# Side-chain chemistry of a minibinder for a CENP-V/GFA domain

The target is a CENP-V/GFA domain-containing protein from Gammaproteobacteria.

Target sequence: MNDTTLDNNQQEEAIQGSCLCGAVTYQYTGEPKGFQYCHCSRCQKVSGSAHGSIMFVKPEQFSWLSGEALVHRFEVPEAKFYASCFCSNCGSSLPWEVKGANNIAIPAGTLDKDPGIKPRRNIFYDSKASWFESSGDLKCFSEGPERK

Starting binder sequence: GSSRVWSLEEFLREAIESEDDDFARLAVIVLDDDDDPSDEAERLLRRMARESPKNRWMGEEFLELIRERRRRQ

Predicted complex (target, then binder):
Amino acid sequence: MNDTTLDNNQQEEAIQGSCLCGAVTYQYTGEPKGFQYCHCSRCQKVSGSAHGSIMFVKPEQFSWLSGEALVHRFEVPEAKFYASCFCSNCGSSLPWEVKGANNIAIPAGTLDKDPGIKPRRNIFYDSKASWFESSGDLKCFSEGPERK
Amino acid sequence: GSSRVWSLEEFLREAIESEDDDFARLAVIVLDDDDDPSDEAERLLRRMARESPKNRWMGEEFLELIRERRRRQ
Repeated sequence: MNDTTLDNNQQEEAIQGSCLCGAVTYQYTGEPKGFQYCHCSRCQKVSGSAHGSIMFVKPEQFSWLSGEALVHRFEVPEAKFYASCFCSNCGSSLPWEVKGANNIAIPAGTLDKDPGIKPRRNIFYDSKASWFESSGDLKCFSEGPERK
Repeated sequence: GSSRVWSLEEFLREAIESEDDDFARLAVIVLDDDDDPSDEAERLLRRMARESPKNRWMGEEFLELIRERRRRQ
């Protein structure tokens, strides 16, 4: 006799992210709304890198899974909308609500899985770091430089 | 104070008129989220492309994206 139970507990596909220490975790569902590189000085400072790599989702797509109490928000005093969030334990940049635009900005480096889209554009490119070099203009090694 | 959600048109108007880059920054976010911008938003993008040297790229980029969406019907 065949058991034809159709009730598979199908979970909506979610893409998770986390901070360096792993104490803060989050997820989003559905399609991202935008993805871009930002070369402005604020994004350089927040990332400690040549530019920010920021993906956007709507608040209804996003939820914290663990460690929300460790998330600290800094609002740039002279800015109307710019903020950042970070893990108070390890310092990793974390998703932040873009108040005024009803969006969540996700630092793409905190994603644990490929979001399936690429950045659409560079913005504030004239503000780029003086030392910025496109990775296409650099030698690439699979591991370290001396590995075969 | 209370924080409110701004419309795309509000961000576009301020991006044309203000020295503050925050309005342009947020306009890009909202434009990427907006599947069918209003006729007023489209007019503001045209004005931006013509009258806002630092944000001309945004007017041009998003007008082309709107045209592309309309061609696909």

All structures and outcomes described here are predictions of a structural model, plausible but untested by experiment.

## Helix 2 and its neighbours

The first step, I29K+D33W+E61K, is far inferior to the starting design by the score. Originally, binder Ile29 rests against target Phe56 and Asn103, and binder Asp33 pairs with target Lys58. The variant cannot be placed reliably, so its contacts are unknown. Putting a charge on a hydrophobic patch while removing a salt bridge is a plausible cause.

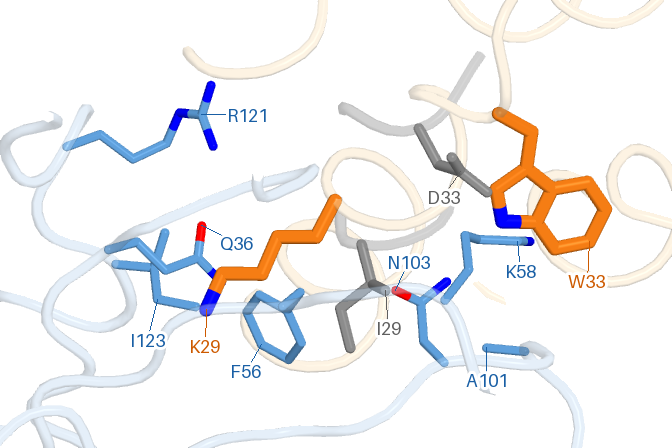
I29K and D33W overlaid on the earlier pose near target Phe56, Lys58 and Asn103, with old side chains gray, new ones orange and target residues blue. In every panel, a dashed line is a polar contact in that particular model; the text follows the consensus of the predictions, so the two can differ.

V30F+D32V also proves far inferior. Binder Phe30 meets target Ala101 as valine did. Binder Val32 still reaches target Arg121, but cannot reproduce the aspartate's salt bridges to that residue and Arg120. The lost charge pairing probably matters, although the bulkier ring at position 30 may contribute.

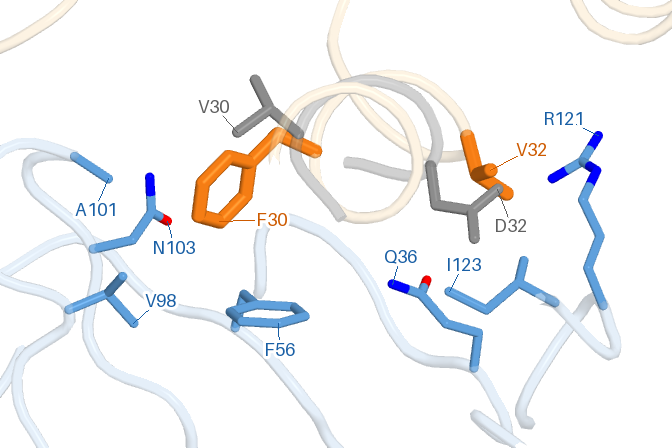
D32V and V30F near target Ala101 and Arg121, with the old binder overlaid on the new pose.

S2V+F11L is superior by the score and becomes the working design. In helix 1, Leu11 gives up the phenylalanine's contacts with target Phe81 and Gly100, while binder position 2 remains without a stable partner. These local changes do not explain the gain. It may be indirect, since binder Asp22, Ile29 and Asp33 now engage target Lys80, Val98 and Asn103, respectively.

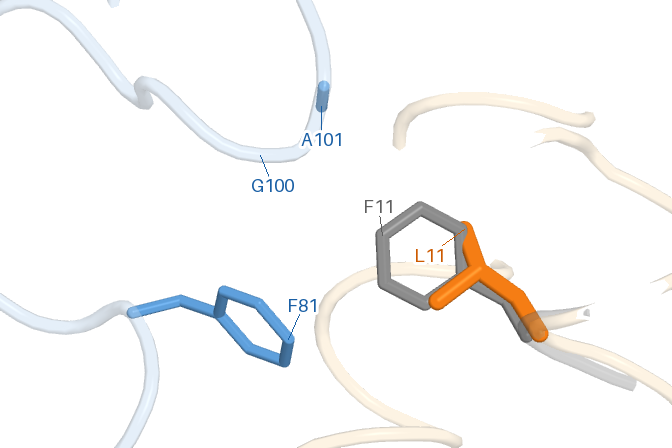
F11L beside target Phe81, Gly100 and Ala101.

Against this working design, D20W+V28T is inferior. Binder Trp20 lies against target Lys80, where aspartate formed a salt bridge. Binder Thr28 adds a hydrogen bond to target Gln36, which valine only grazed. A new hydrogen bond need not be a net gain, because both partners must first shed water.

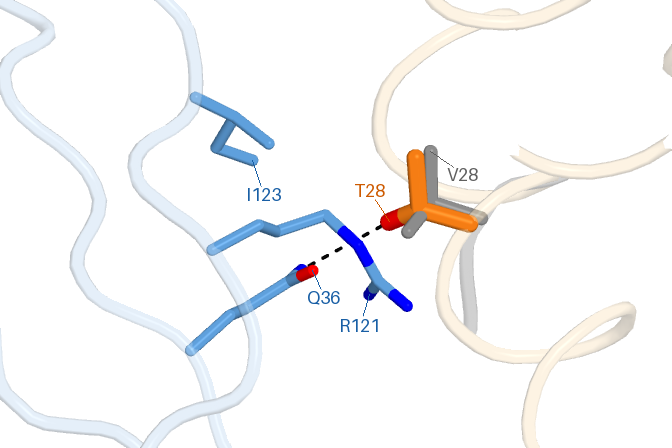
V28T beside target Gln36, Arg121 and Ile123.

The next step, F23M+R25K+D32E, gives an inferior score. Binder Met23 loses the aromatic contact with target Phe81, and binder Lys25 leaves a positive charge near target Arg42. The longer Glu32 of the binder pairs with target Arg121 but no longer with Arg120, suggesting that this site is sensitive to an acid's reach as well as its charge.

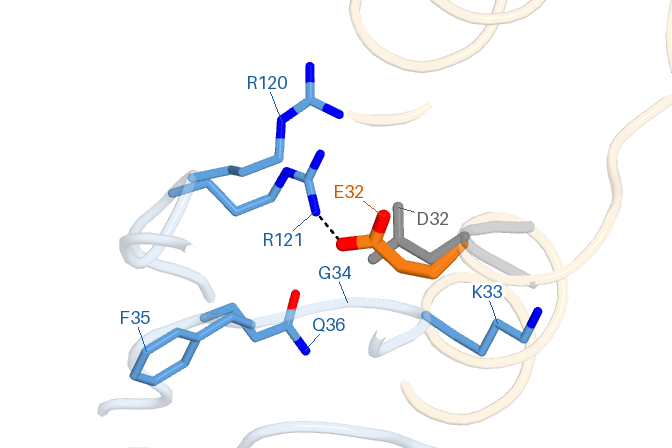
D32E beside target Gly34, Arg120 and Arg121.

## The amino terminus and the helical face

G1N+S18T+L26A is superior by the score, and all three mutations are carried forward. Where glycine had no lasting contact, binder Asn1 hydrogen-bonds to target Arg73 and the backbone of Ala79 and Tyr82, and rests against Glu75. Binder Val2 joins in, pairing its backbone with target Lys80 and touching Phe81.

The smaller Ala26 of the binder keeps target Phe81 but releases Gly100 and Ala101, while binder Thr18 stays off the interface. Anchoring the terminus to the target loop is the likeliest benefit, though this step does not separate the mutations.

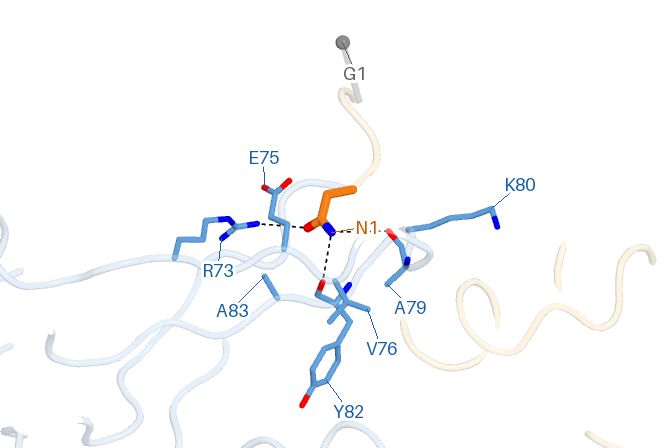
G1N near target Arg73, Glu75, Ala79 and Tyr82, with the old binder overlaid on the new pose.

With V28I+D36E+F62L, the result is inferior. Binder Ile28 gains target Ile123, but Leu62 in helix 4 loses the phenylalanine's contact with target Arg121; binder position 36 has no regular partner either way. The bonds from binder Asn1 to the target backbone also disappear, so the cost may be partly local and partly remote.

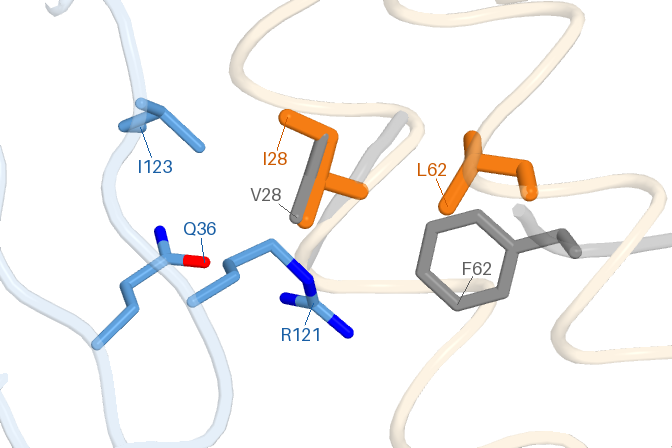
V28I and F62L near target Gln36, Arg121 and Ile123.

## The central patch around target Phe81 and Phe124

R25Y+M58I is about level by the score and is not retained. Binder Arg25 touches target Cys40 and Phe124 but sits near the like charge of Arg42. Tyrosine removes that charge and fits among target Phe81, Tyr82, Ile123 and Phe124. Binder position 58 remains off the interface, and binder Val5 loses target Asn102. The contacts leave unclear why the apparently better match brings no net gain.

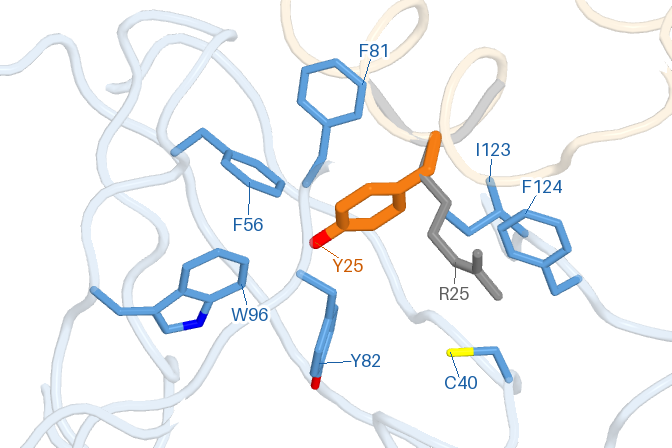
R25Y among target Phe81, Tyr82, Ile123 and Phe124.

R4Q+R25Y+I29L comes out far inferior. Binder Tyr25 now reaches only target Tyr82 and Phe124, and binder Asn1 lets go of target Glu75 and Ala79. Binder Gln4 skims target Gly100 as arginine did, and binder Leu29 keeps the isoleucine's partners, target Phe56, Val98 and Asn103. Leucine's different branching may reseat the helix, but an effect of R4Q cannot be excluded.

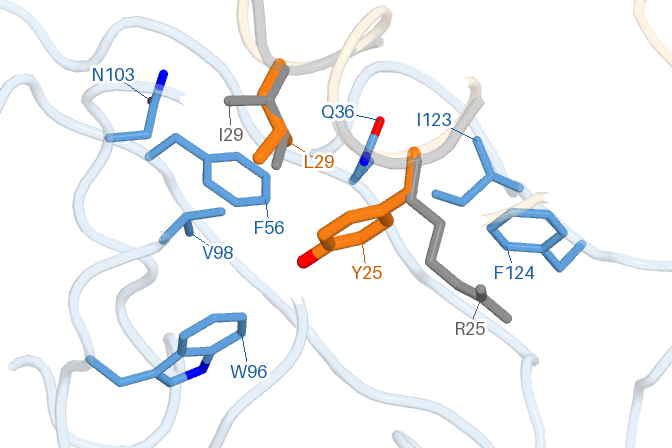
R25Y and I29L near target Phe56, Val98, Asn103 and Phe124.

The pair D22W+R25I is likewise far inferior by the score. Binder Asp22 forms a salt bridge with target Arg42 and a hydrogen bond to the backbone of Lys80; tryptophan exchanges these for packing against target Phe81 and Val98. Binder Ile25 retains only target Phe124, and the amino terminus loosens. Added hydrophobic surface seems a poor substitute for well-placed polar bonds.

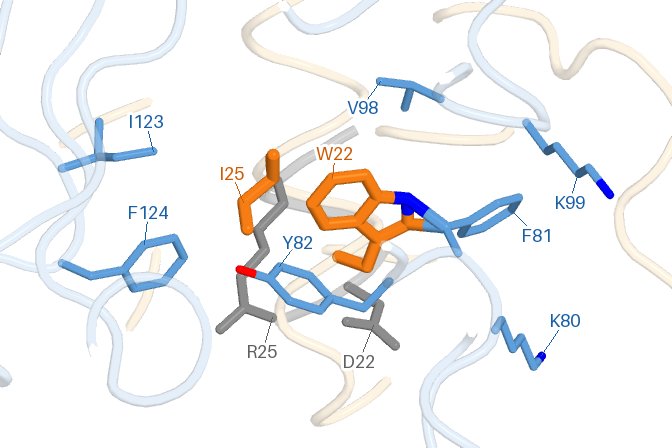
D22W and R25I near target Phe81, Val98 and Phe124.

A26K+D33Q yields another far inferior design. Binder Lys26 extends beyond target Phe81 to Val98, Ala101 and the backbone of Lys99. Binder Gln33 trades the salt bridge with target Lys58 for a hydrogen bond to Asn103. Meanwhile, binder Asn1 loses target Glu75 and Ala79, perhaps because a long side chain at position 26 shifts the binder against the loop.

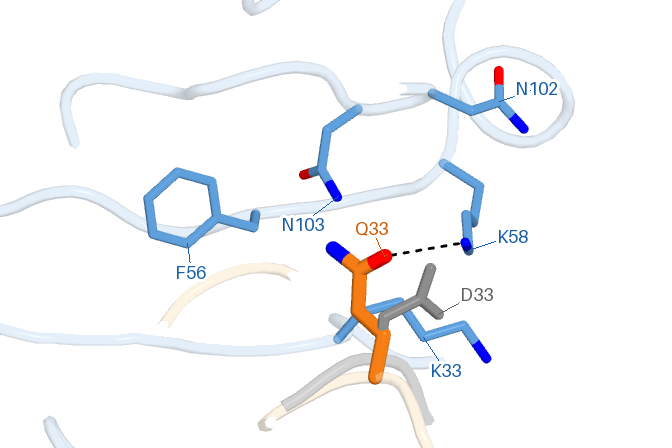
D33Q near target Lys33, Lys58 and Asn103.

By the score, D22S+A26L+V28E is far inferior too. Binder Leu26 reaches target Val98, Gly100 and Ala101, and binder Glu28 pairs with target Arg121. However, binder Ser22 loses the aspartate's bonds to target Arg42 and Lys80, and the terminus again slips from target Glu75 and Ala79. This fits a preference for aspartate at 22 and a small residue at 26, without isolating either.

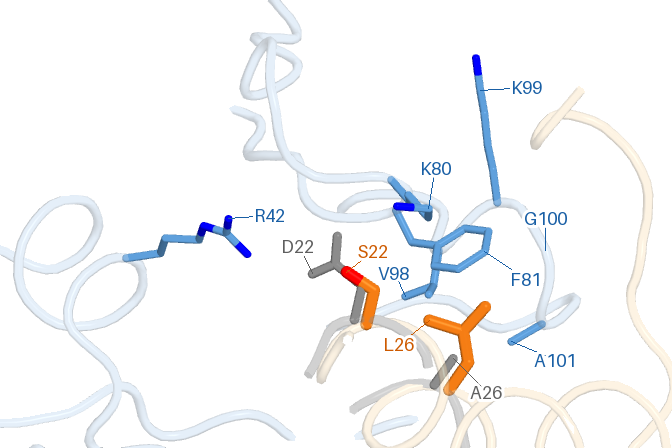
D22S and A26L near target Arg42, Lys80, Phe81 and Val98.

## The polar edges and helix 4

N1K+D32N is inferior to the working design. Binder Lys1 holds none of the asparagine's contacts, and binder Val2 loses its backbone bond to target Lys80. At the other edge, the binder's neutral Asn32 hydrogen-bonds to target Arg121 in place of the salt bridges to Arg120 and Arg121. Either loss could account for the result.

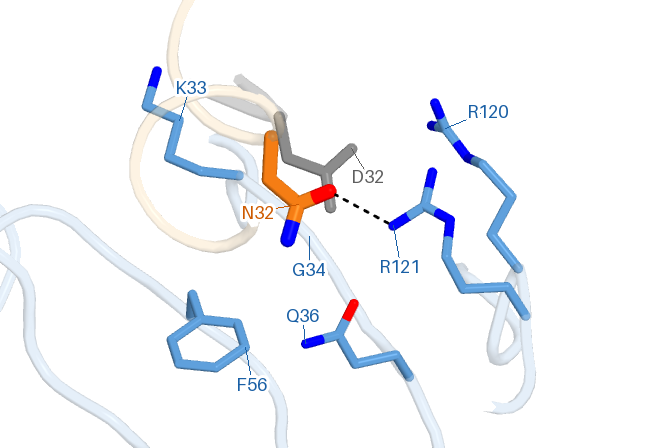
D32N beside target Gly34, Arg120 and Arg121.

An inferior score also follows D20E+D22N+F23H. Binder Glu20 keeps its charge yet no longer pairs with target Lys80. Binder Asn22 turns the salt bridge with target Arg42 into a hydrogen bond and bonds to the backbone of Glu78 instead of Lys80. Binder His23 keeps target Phe81 but loses Lys80. Even similar side chains appear to disturb the fit around this loop.

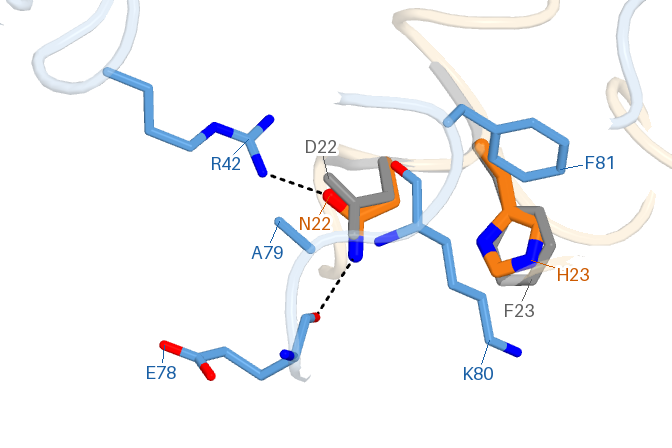
D22N and F23H near target Arg42, Glu78, Lys80 and Phe81.

The step R25N+W57Y+L65V is inferior by the score. Binder Asn25 ends the like-charge encounter with target Arg42 but touches only Phe124. In helix 4, Tyr57 fails to keep the tryptophan's contacts with target Arg121 and Ile123, and binder Val65 loses a marginal contact with the same arginine. Reduced packing may outweigh any electrostatic relief.

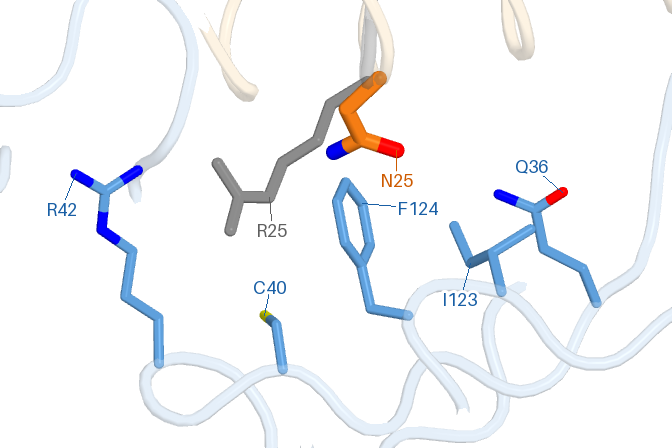
R25N near target Cys40, Arg42 and Phe124.

N1G+E61D is inferior as well. Returning binder position 1 to glycine removes its hydrogen bonds, along with the backbone bond between binder Val2 and target Lys80. Binder Asp61 loses only a glancing contact with target Arg121, so the terminus is the more probable cause. The asparagine side chain appears to hold the neighbouring backbone in place.

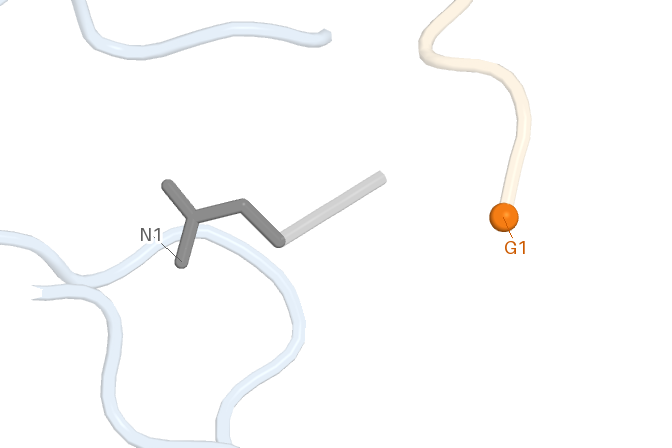
N1G with the old binder overlaid on the new pose and no target residue near enough to be drawn.

The combination N1G+L12I+F62L also ranks as inferior. Binder Gly1 merely brushes target Glu75, and binder Val2 separates from target Lys80. Binder Leu62 and Trp57 both lack the earlier packing against target Arg121, while binder position 12 stays outside the interface. Both edges of the site thus lose contacts, and their shares in the outcome cannot be separated.

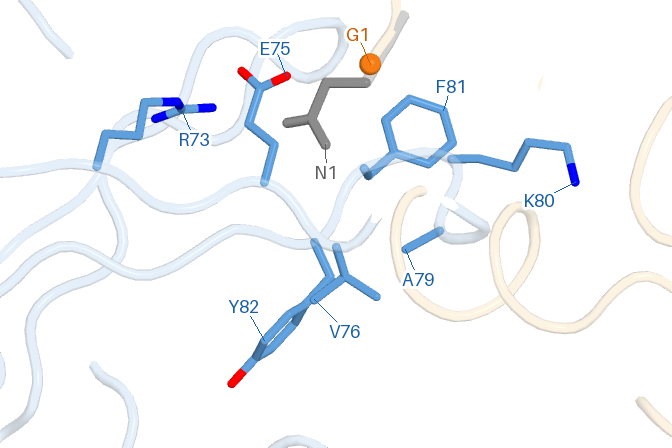
N1G near target Arg73, Glu75, Ala79 and Lys80.

## The aromatic contacts and their surroundings

R25Y+D33A is superior by the score and becomes the working design. Binder Tyr25 again nestles among target Phe81, Tyr82, Ile123 and Phe124, removing a positive charge near Arg42. Binder Ala33 still touches target Lys33 but gives up the salt bridge to Lys58, which is evidently dispensable here. Aromatic packing is an attractive explanation, yet the same tyrosine contacts brought no gain alongside M58I. Either that mutation masked a benefit, or D33A contributes to this one.

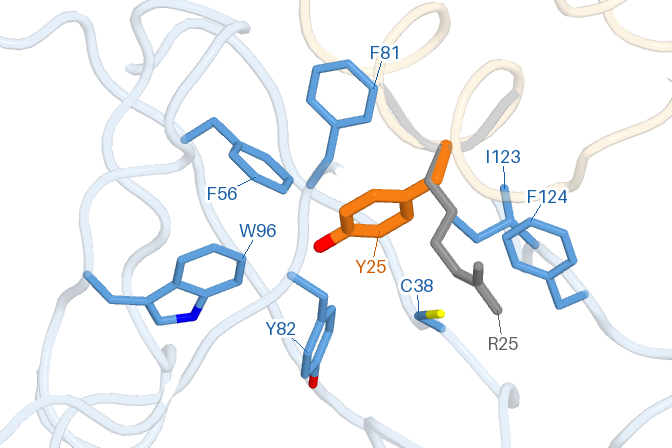
R25Y among target Phe81, Tyr82, Trp96, Ile123 and Phe124.

Relative to that design, W6M+F62L is inferior. Binder Met6 preserves the backbone hydrogen bond to target Gly100 but loses the tryptophan's packing against Phe81. Binder positions 62 and 57 again disengage from target Arg121. Every variant containing F62L is inferior, which suggests that the ring is useful, although the mutation never occurs alone.

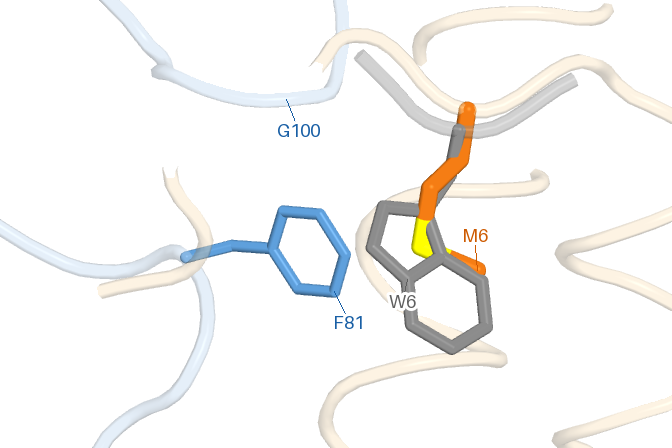
W6M beside target Phe81 and Gly100.

## The interface as a whole

The best design carries G1N+S2V+F11L+S18T+R25Y+L26A+D33A. It is far superior to the start by the score, and its interface is predicted with confidence.

Final binder sequence: NVSRVWSLEELLREAIETEDDDFAYAAVIVLDADDDPSDEAERLLRRMARESPKNRWMGEEFLELIRERRRRQ

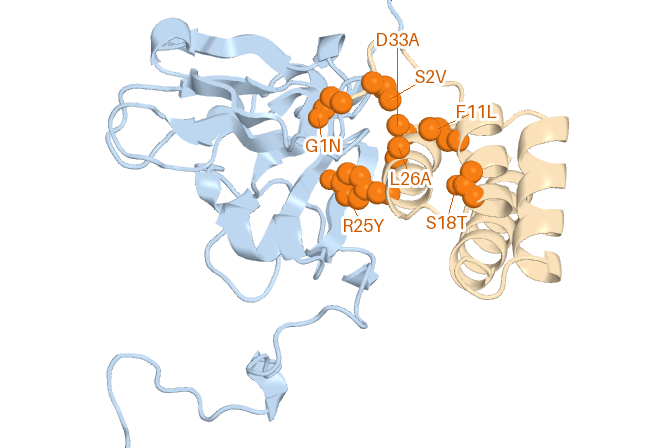
The final complex, with the target pale blue, the binder pale orange and side chains that differ from the start as orange spheres.

The predictions favor a hydrophobic centre built around target Phe81, which is surrounded by binder Val2, Trp6, Leu11, Phe23, Tyr25 and Ala26. The preferred binder has aromatic rings at 6, 23 and 25, a small residue at 26, and isoleucine at 29 against target Phe56 and Val98. Large aromatics at binder positions 57 and 62 cover target Arg121.

Around this centre, the model favors short, precisely placed polar groups. Binder Asn1 fastens the terminus to target Arg73 and the loop backbone, while binder Asp20, Asp22 and Asp32 meet target Lys80, Arg42 and the Arg120–Arg121 pair, respectively. Binder Glu61 also pairs with target Arg121 in the final model, whereas alanine suffices at binder position 33.

Because the mutations come in groups, each preference remains an inference. Taken together, the predictions argue against neutralizing the acids at binder positions 20, 22 and 32, lengthening those at 20 and 32, placing lysine at 26 or 29, or shrinking the aromatic side chains. They also disfavor extra helical packing that comes at the expense of the amino-terminal hydrogen bonds.